# Mutating a nanobody against SecB

The target was the preprotein translocase subunit SecB: MKIQLKSNKVLFLQFFPIDHDVEVSEVEIKNQDHFSFDLEVSFPTQKNHKLFTVTTQATLAQKDQYLLQIIFSSEFETNKIIDTKFKASKFPYINAPAIAYPFFRATIATILINSGWEPYYLPSVNFEKLYNEKIGV

The starting nanobody was: QVQLQESGGGLVQPGGSLRLSCAASGSTLIRFSMGWYRQAPGKQRELVAAISIPGDTDYADSVKGRFTISRDNAKNTVYLQMNSLKPEDTAVYYCTADSKYRGLDYWGQGTQVTVSS

In silico complex, binder last:
């Protein structure tokens, strides 16, 4: 089974300057450096039997500069119809996120540079470790 | 802290329709995978429908073609449109918001749906 990244989209972006503590969604964000990361893998069950999506999201705060929240969607295509064996495999949960993450990182850096802020390069993520801690058996 | 409140349940005749709503407070639903579960008396709780963050849907076989899950991120609300209702659809329906990587799993208190003549 081979996978190919087909497209990326920003699904949500919240971005504004900060100089004090703020409350965003369910989380109080201190006016301090902060990075958090989350991801989700989803499979359409009705049509495109060769497509699946990796959704990444991050909250990034830099003290006295900005708060950025982003949700980023990466669509992948397989060379064969997605079956139960593939959905249970590590490919959609390790390999696909690892392919998507550089684009996610670049998107955030590009937003910051084009908005007049210094670029921020997201830390490396060990997707195999993350999978084993959160999903794996 | 996320709170989920279901509404739209009630008594309906076989073949009828209901629309369930799930309103969230305390967080933006766009950050979560959302779902509807149901539990009939004496049965285990079962997944009815789910919608991922990008909008991919999944349905239990027993409801495919009759039920539609949707989300309105501007209203912070998730819906379940239930058409062609059958007596076996009688259950308490629960809204859920889930994030596996964050270990978050929120549940509403449920709304009763009763399908009978």
């Amino acid at each position: 089974m081979k996978i190919q990244l087909k497209s990326n989209k920003v699904l949500f972006l919240q971005f504004f300057p900060i100089d004090h503590d703020v409350e965003v969604s369910e989380v109080e964000i201190k006016n301090q450096d902060h990075f958090s990361f989350d991801l989700e893998v989803s499979f359409p069950t009705q049509k495109n039997h060769k497509l699946f999506t990796v959704t990444t999201q991050a909250t990034l705060a830099q003290k006295d500069q900005y708060l950025l929240q982003i949700i980023f969607s990466s669509e992948f295509e397989t060379n064969k119809i997605i079956d139960t064996k593939f959905k249970a495999s590590k490919f959609p949960y390790i390999n696909a996120p690892a392919i998507a993450y550089p684009f996610f990182r670049a998107t955030i850096a590009t937003i910051l540079i084009n908005s007049g802020w210094e670029p921020y390069y997201l830390p490396s993520v060990n997707f195999e470790k993350l999978y084993n801690e959160k999903i794996g058996v | 802290q996320v709170q989920l409140q279901e509404s739209g349940g009630g008594l309906v005749q076989p073949g009828g329709s209901l629309r369930l709503s799930c309103a969230a407070s305390g967080s933006t639903l766009i950050r979560f995978s959302m779902g509807w579960y149901r539990q009939a008396p004496g049965k285990q709780r079962e997944l009815v429908a789910a919608i991922s963050i990008p909008g991919d849907t999944d349905y239990a076989d027993s409801v495919k073609g009759r039920f539609t899950i949707s989300r309105d991120n501007a209203k912070n609300t998730v819906y379940l449109q239930m058409n062609s209702l059958k007596p076996e659809d009688t259950a308490v329906y629960y809204c859920t918001a889930d994030s596996k990587y964050r270990g978050l799993d929120y549940w509403g208190q449920g709304t009763q749906v009763t399908v009978s003549s």

Numbering is sequential along each chain, with no antibody scheme applied. The site centred on SecB's strands and the adjoining loops and helices. CDR1 lay against target F12, Q57 and I71, CDR2 against E40, S42 to P44, T53 and T55, and CDR3 against D38, L39 and the helical L130 and K134. Nothing here was measured; structures and outcomes alike were predicted. Each trial mutated the reference, meaning the best binder so far.

## Trial 1: P54L/T57I

After P54L/T57I, the binder showed a large loss in predicted affinity relative to the starting design. P54 had rested on target T53, while T57 only grazed target T45. The variant could not be placed reliably; leucine may have fitted poorly where the compact proline sat.

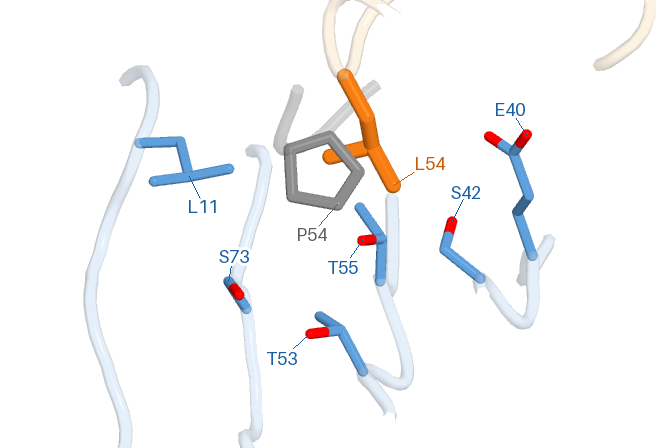
P54L is shown near target S42, T53 and T55, with the old side chain gray, the new one orange and target residues blue. Here and below, any dashes link polar atoms that lie close in one sampled model; the text follows the consensus of the predictions, so the two can differ.

## Trial 2: P54N/Y101D

The prediction for P54N/Y101D was sharply diminished affinity, with no dependable pose. Besides replacing the proline, the pair removed a tyrosine that lay against target D38, L39, L130, K134 and I135. Aspartate would cover less surface and might repel target D38.

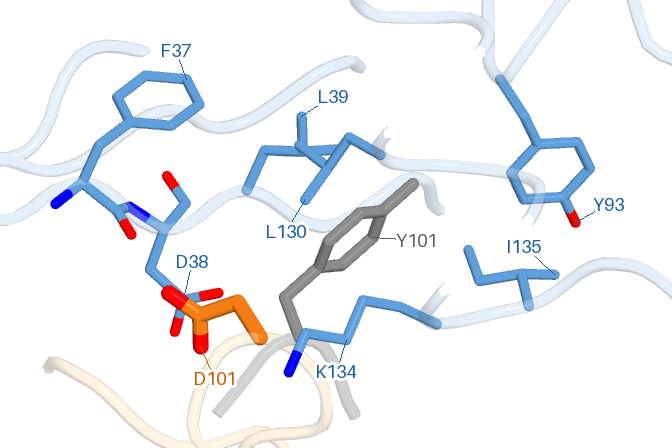
Y101D is overlaid on the earlier pose beside target D38, L39, L130 and K134.

## Trial 3: G26N/R31S

When G26N/R31S went into the binder, predicted affinity held about level. N26 remained peripheral, brushing target V27 as well as S25 and E26. S31 kept the backbone hydrogen bond to target Q57, which needs no particular side chain and may explain the tolerance. Neither mutation was carried forward.

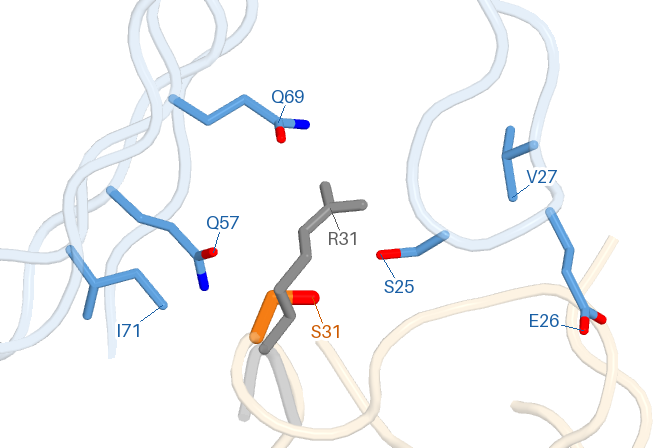
R31S is shown with target Q57, Q69 and I71.

## Trial 4: G26R/F32S

After G26R/F32S, computed affinity fell far below the reference. Both original residues had only skimmed target E26, and the variant had no trustworthy pose, so the contacts did not explain the loss. F32 may have supported the binder's own loop.

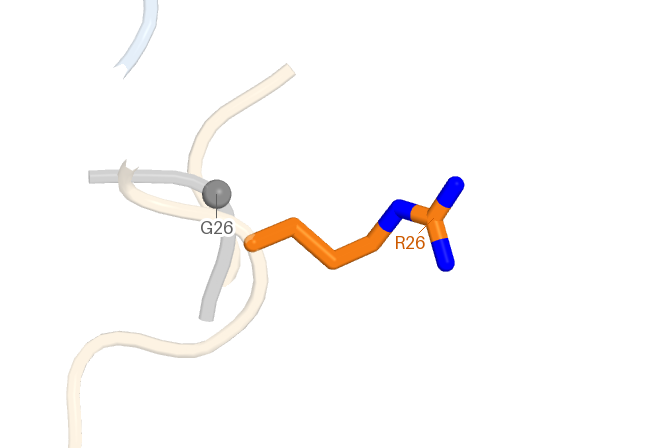
G26R is overlaid on the earlier pose, with no target residue near enough to draw.

## Trial 5: S52K/Y106W

For S52K/Y106W, modelled affinity was greatly diminished. S52 had hydrogen-bonded to target S42, whereas Y106 hardly reached target E26. A long lysine probably could not reproduce serine's short bond, though the new geometry was uncertain.

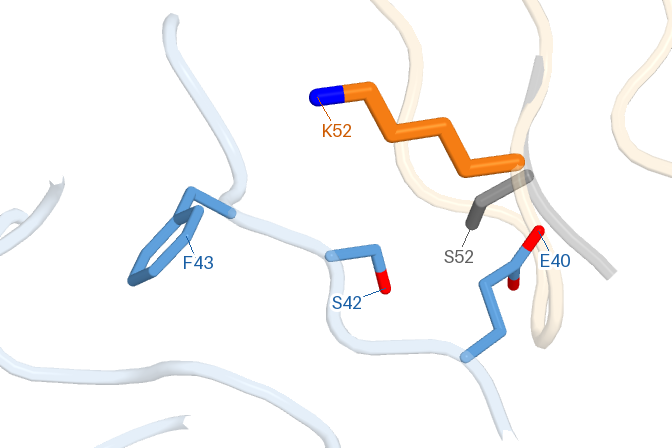
S52K is overlaid on the earlier pose beside target E40, S42 and F43.

## Trial 6: P54N/S99L

With P54N/S99L in the binder, predicted affinity rose, and this became the reference. N54 stayed against target T53 and added hydrogen bonds to it and to target S42, an amide suiting two hydroxyls. L99 traded serine's hydrogen bond to target D38 for packing against it. Binder K100 also gained contact with target E40 and backbone hydrogen bonds to target D38 and K134.

Neither mutation could be credited alone, but the result made Y101D the likelier cause of the loss in trial 2.

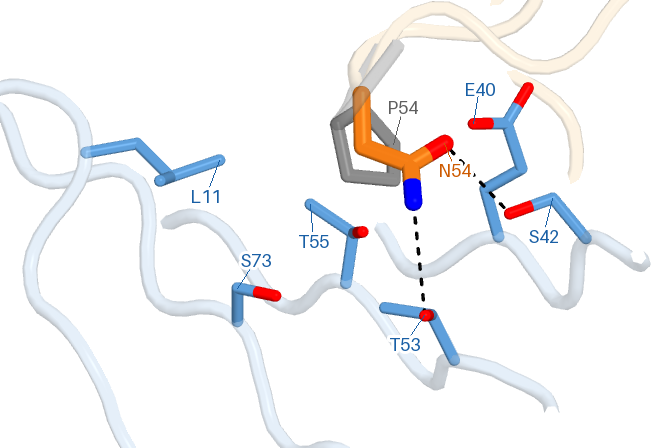
P54N is shown with target S42, T53 and T55.

## Trial 7: R31L/N54D

After R31L/N54D, the binder was predicted to lose much affinity against the new reference, and its placement was unclear. R31 had held target Q57 through both a backbone hydrogen bond and a second one, which leucine probably could not supply. Aspartate at 54 would lose asparagine's donor group and bring negative charge near target E40.

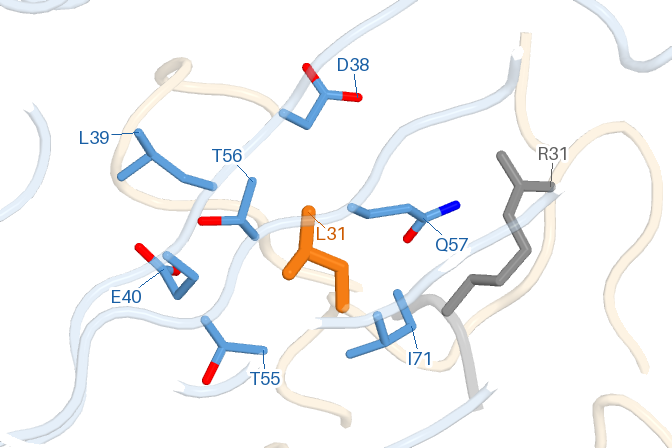
R31L is shown with target T55, Q57 and I71.

## Trial 8: I30F/D56T

I30F/D56T left expected affinity far lower, with no reliable model of the complex. I30 had nestled against target F12 and I71, while D56 hydrogen-bonded to target S42 and lay along S42 to P44. Phenylalanine may have been too bulky for the first patch, or branched threonine ill-shaped for the second.

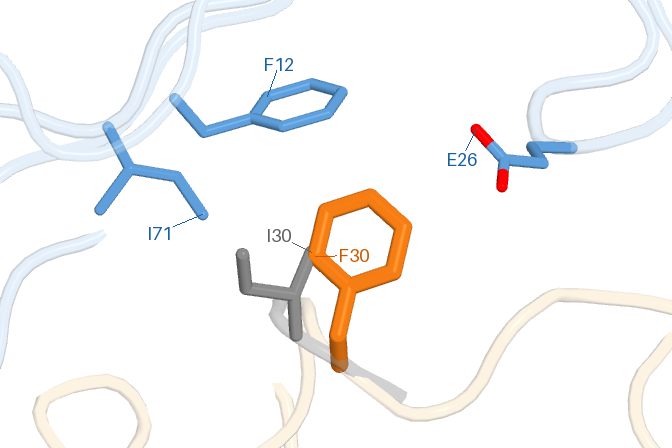
I30F is shown with target F12, E26 and I71.

## Trial 9: D56K/L99D

When D56K/L99D was introduced, predicted affinity fell steeply. No convincing pose emerged, but aspartate at 99 would put like charges together where leucine had touched target D38. Lysine at 56 may also have disturbed the fit along target S42 to P44.

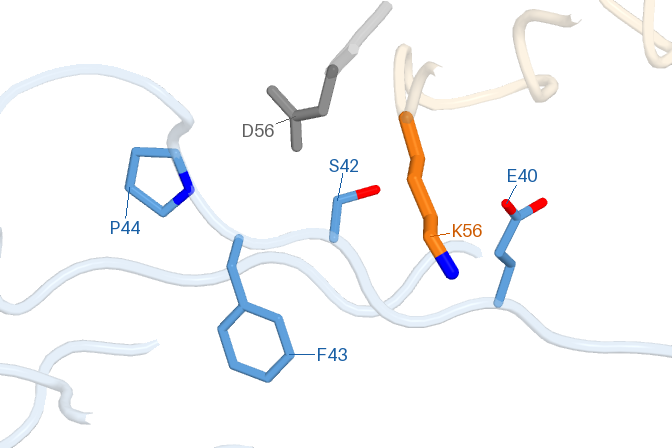
D56K is shown with target E40, S42, F43 and P44.

## Trial 10: L99P/G103K

After L99P/G103K, the binder showed a large computed loss in affinity and could not be positioned with confidence. L99 had leaned on target D38, and G103 just reached target K134. Adding proline or removing glycine could have reshaped CDR3, and the new lysine might have repelled target K134.

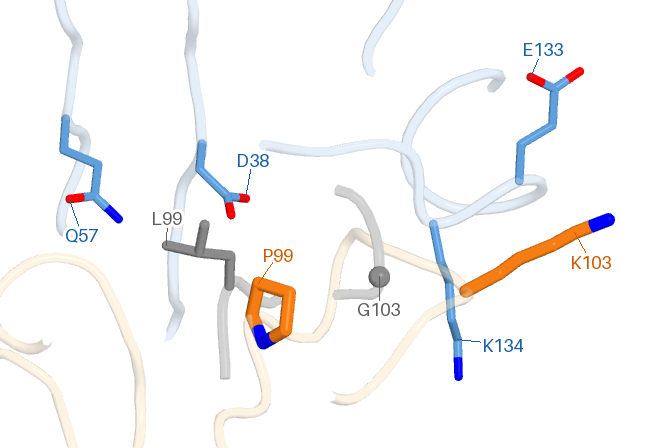
L99P and G103K are shown with target D38, Q57, E133 and K134.

## Trial 11: S27N/N54Y

The prediction for S27N/N54Y was much weaker binding, in an unresolved pose. S27 had scarcely met target V27, so suspicion fell more on position 54, where a large ring probably could not reproduce asparagine's bonds to target S42 and T53.

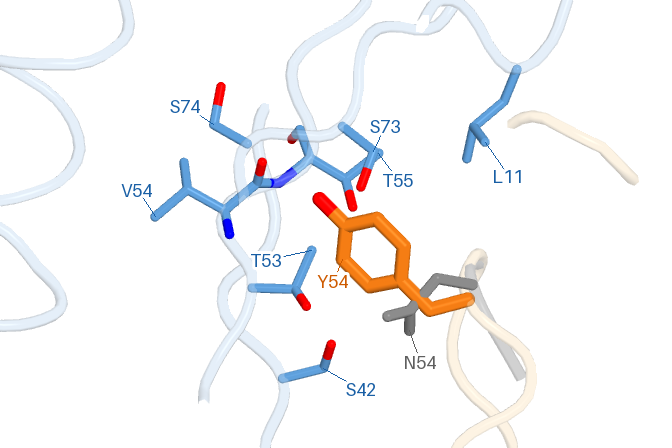
N54Y is overlaid on the earlier pose beside target S42, T53, T55 and S73.

## Trial 12: K100R/Y101H

With K100R/Y101H in place, modelled affinity dropped sharply. Both original residues had made backbone hydrogen bonds to target D38 and K134; K100 also contacted target E40, and Y101 covered target F37, D38, L39 and L130. The smaller, more polar histidine may have filled that space poorly, although there was no firm pose to confirm it.

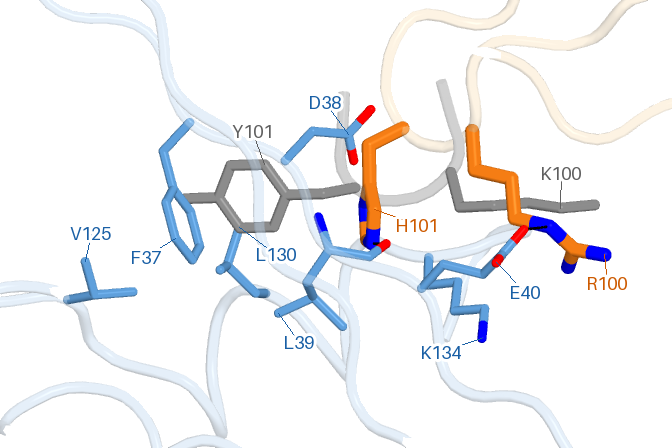
K100R and Y101H are shown with target D38, L39, E40, L130 and K134.

## Trial 13: I30L/I53T

After I30L/I53T, predicted affinity was far below the reference, and the binding geometry was uncertain. Leucine would change the shape presented to target F12 and I71. Threonine would offer less nonpolar surface where I53 had lain on target E40 and T55, with a backbone hydrogen bond to E40. Either could have loosened the fit.

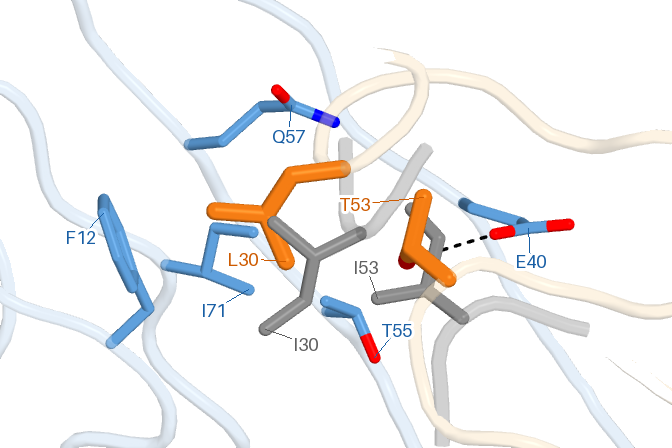
I30L and I53T are shown with target F12, E40, T55 and I71.

## Trial 14: T28I/S52F

For T28I/S52F, computed affinity was diminished. Position 28 stayed marginal, grazing target V27 and Q69 instead of S25 and V27. F52 pressed against target E40 and S42, which serine had only brushed in this reference. However, binder D56 lost its packing against target S42 and F43, and binder T57 lost a backbone hydrogen bond to target T45. The ring may have gained its contacts by displacing the rest of CDR2.

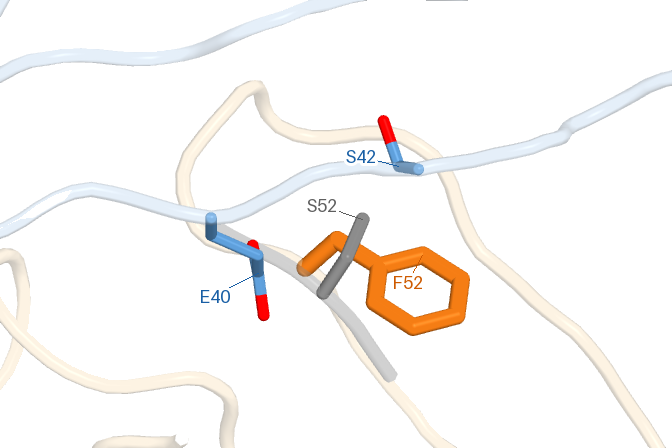
S52F is shown with target E40 and S42.

## Trial 15: R31F/D56Y

When R31F/D56Y went in, predicted affinity rose, and both mutations were kept. F31 retained the backbone hydrogen bond to target Q57 and exchanged arginine's second bond for packing against target F12, Q57, Q69 and I71, a partly hydrophobic patch suited to a ring. Y56 remained along target S42, F43 and P44 without aspartate's hydrogen bond, and binder N54 lost its packing against target T53. Added burial plausibly outweighed those losses, though the two mutations' shares were not separated.

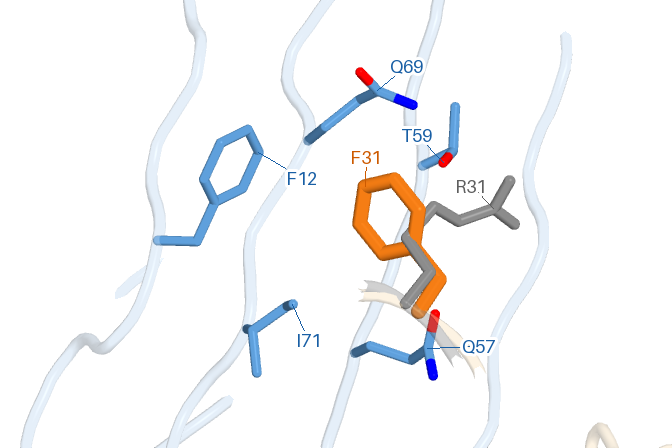
R31F is shown with target F12, Q57, Q69 and I71.

## The best design

The best design carried R31F/P54N/D56Y/S99L: QVQLQESGGGLVQPGGSLRLSCAASGSTLIFFSMGWYRQAPGKQRELVAAISINGYTDYADSVKGRFTISRDNAKNTVYLQMNSLKPEDTAVYYCTADLKYRGLDYWGQGTQVTVSS

It was predicted to bind far better than the starting nanobody, with moderate confidence in the modelled interface.

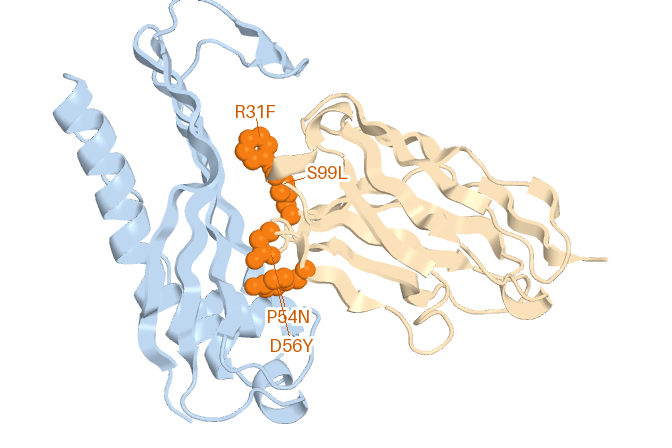
The final complex is shown with SecB pale blue, the binder pale orange and the side chains changed from the start as orange spheres.

## What SecB wants from a binder

Because mutations came in pairs, preferences at single positions remained inferences. In CDR1, the predictions favored isoleucine at 30 and phenylalanine at 31 over target F12 and I71. In CDR2, they favored a small residue at 52, isoleucine at 53 against target E40 and T55, a neutral amide at 54 bonding to target S42, and tyrosine at 56 along target S42 to P44. Binder S33 and T57 added hydrogen bonds to target E40 and T45, respectively.

In CDR3, the favored arrangement surrounded target D38 with leucine at 99, backbone hydrogen bonds from K100 and Y101, and a salt bridge from R102, while Y101 also reached target L39, F127 and L130.

The predictions disfavored pairs that put acids at binder positions 54, 99 or 101, bulky residues at 52 or 54, or proline at 99. Even conservative-looking replacements of binder I30, I53 or Y101 accompanied large predicted losses, as did removing F32, despite its slight contact with the target.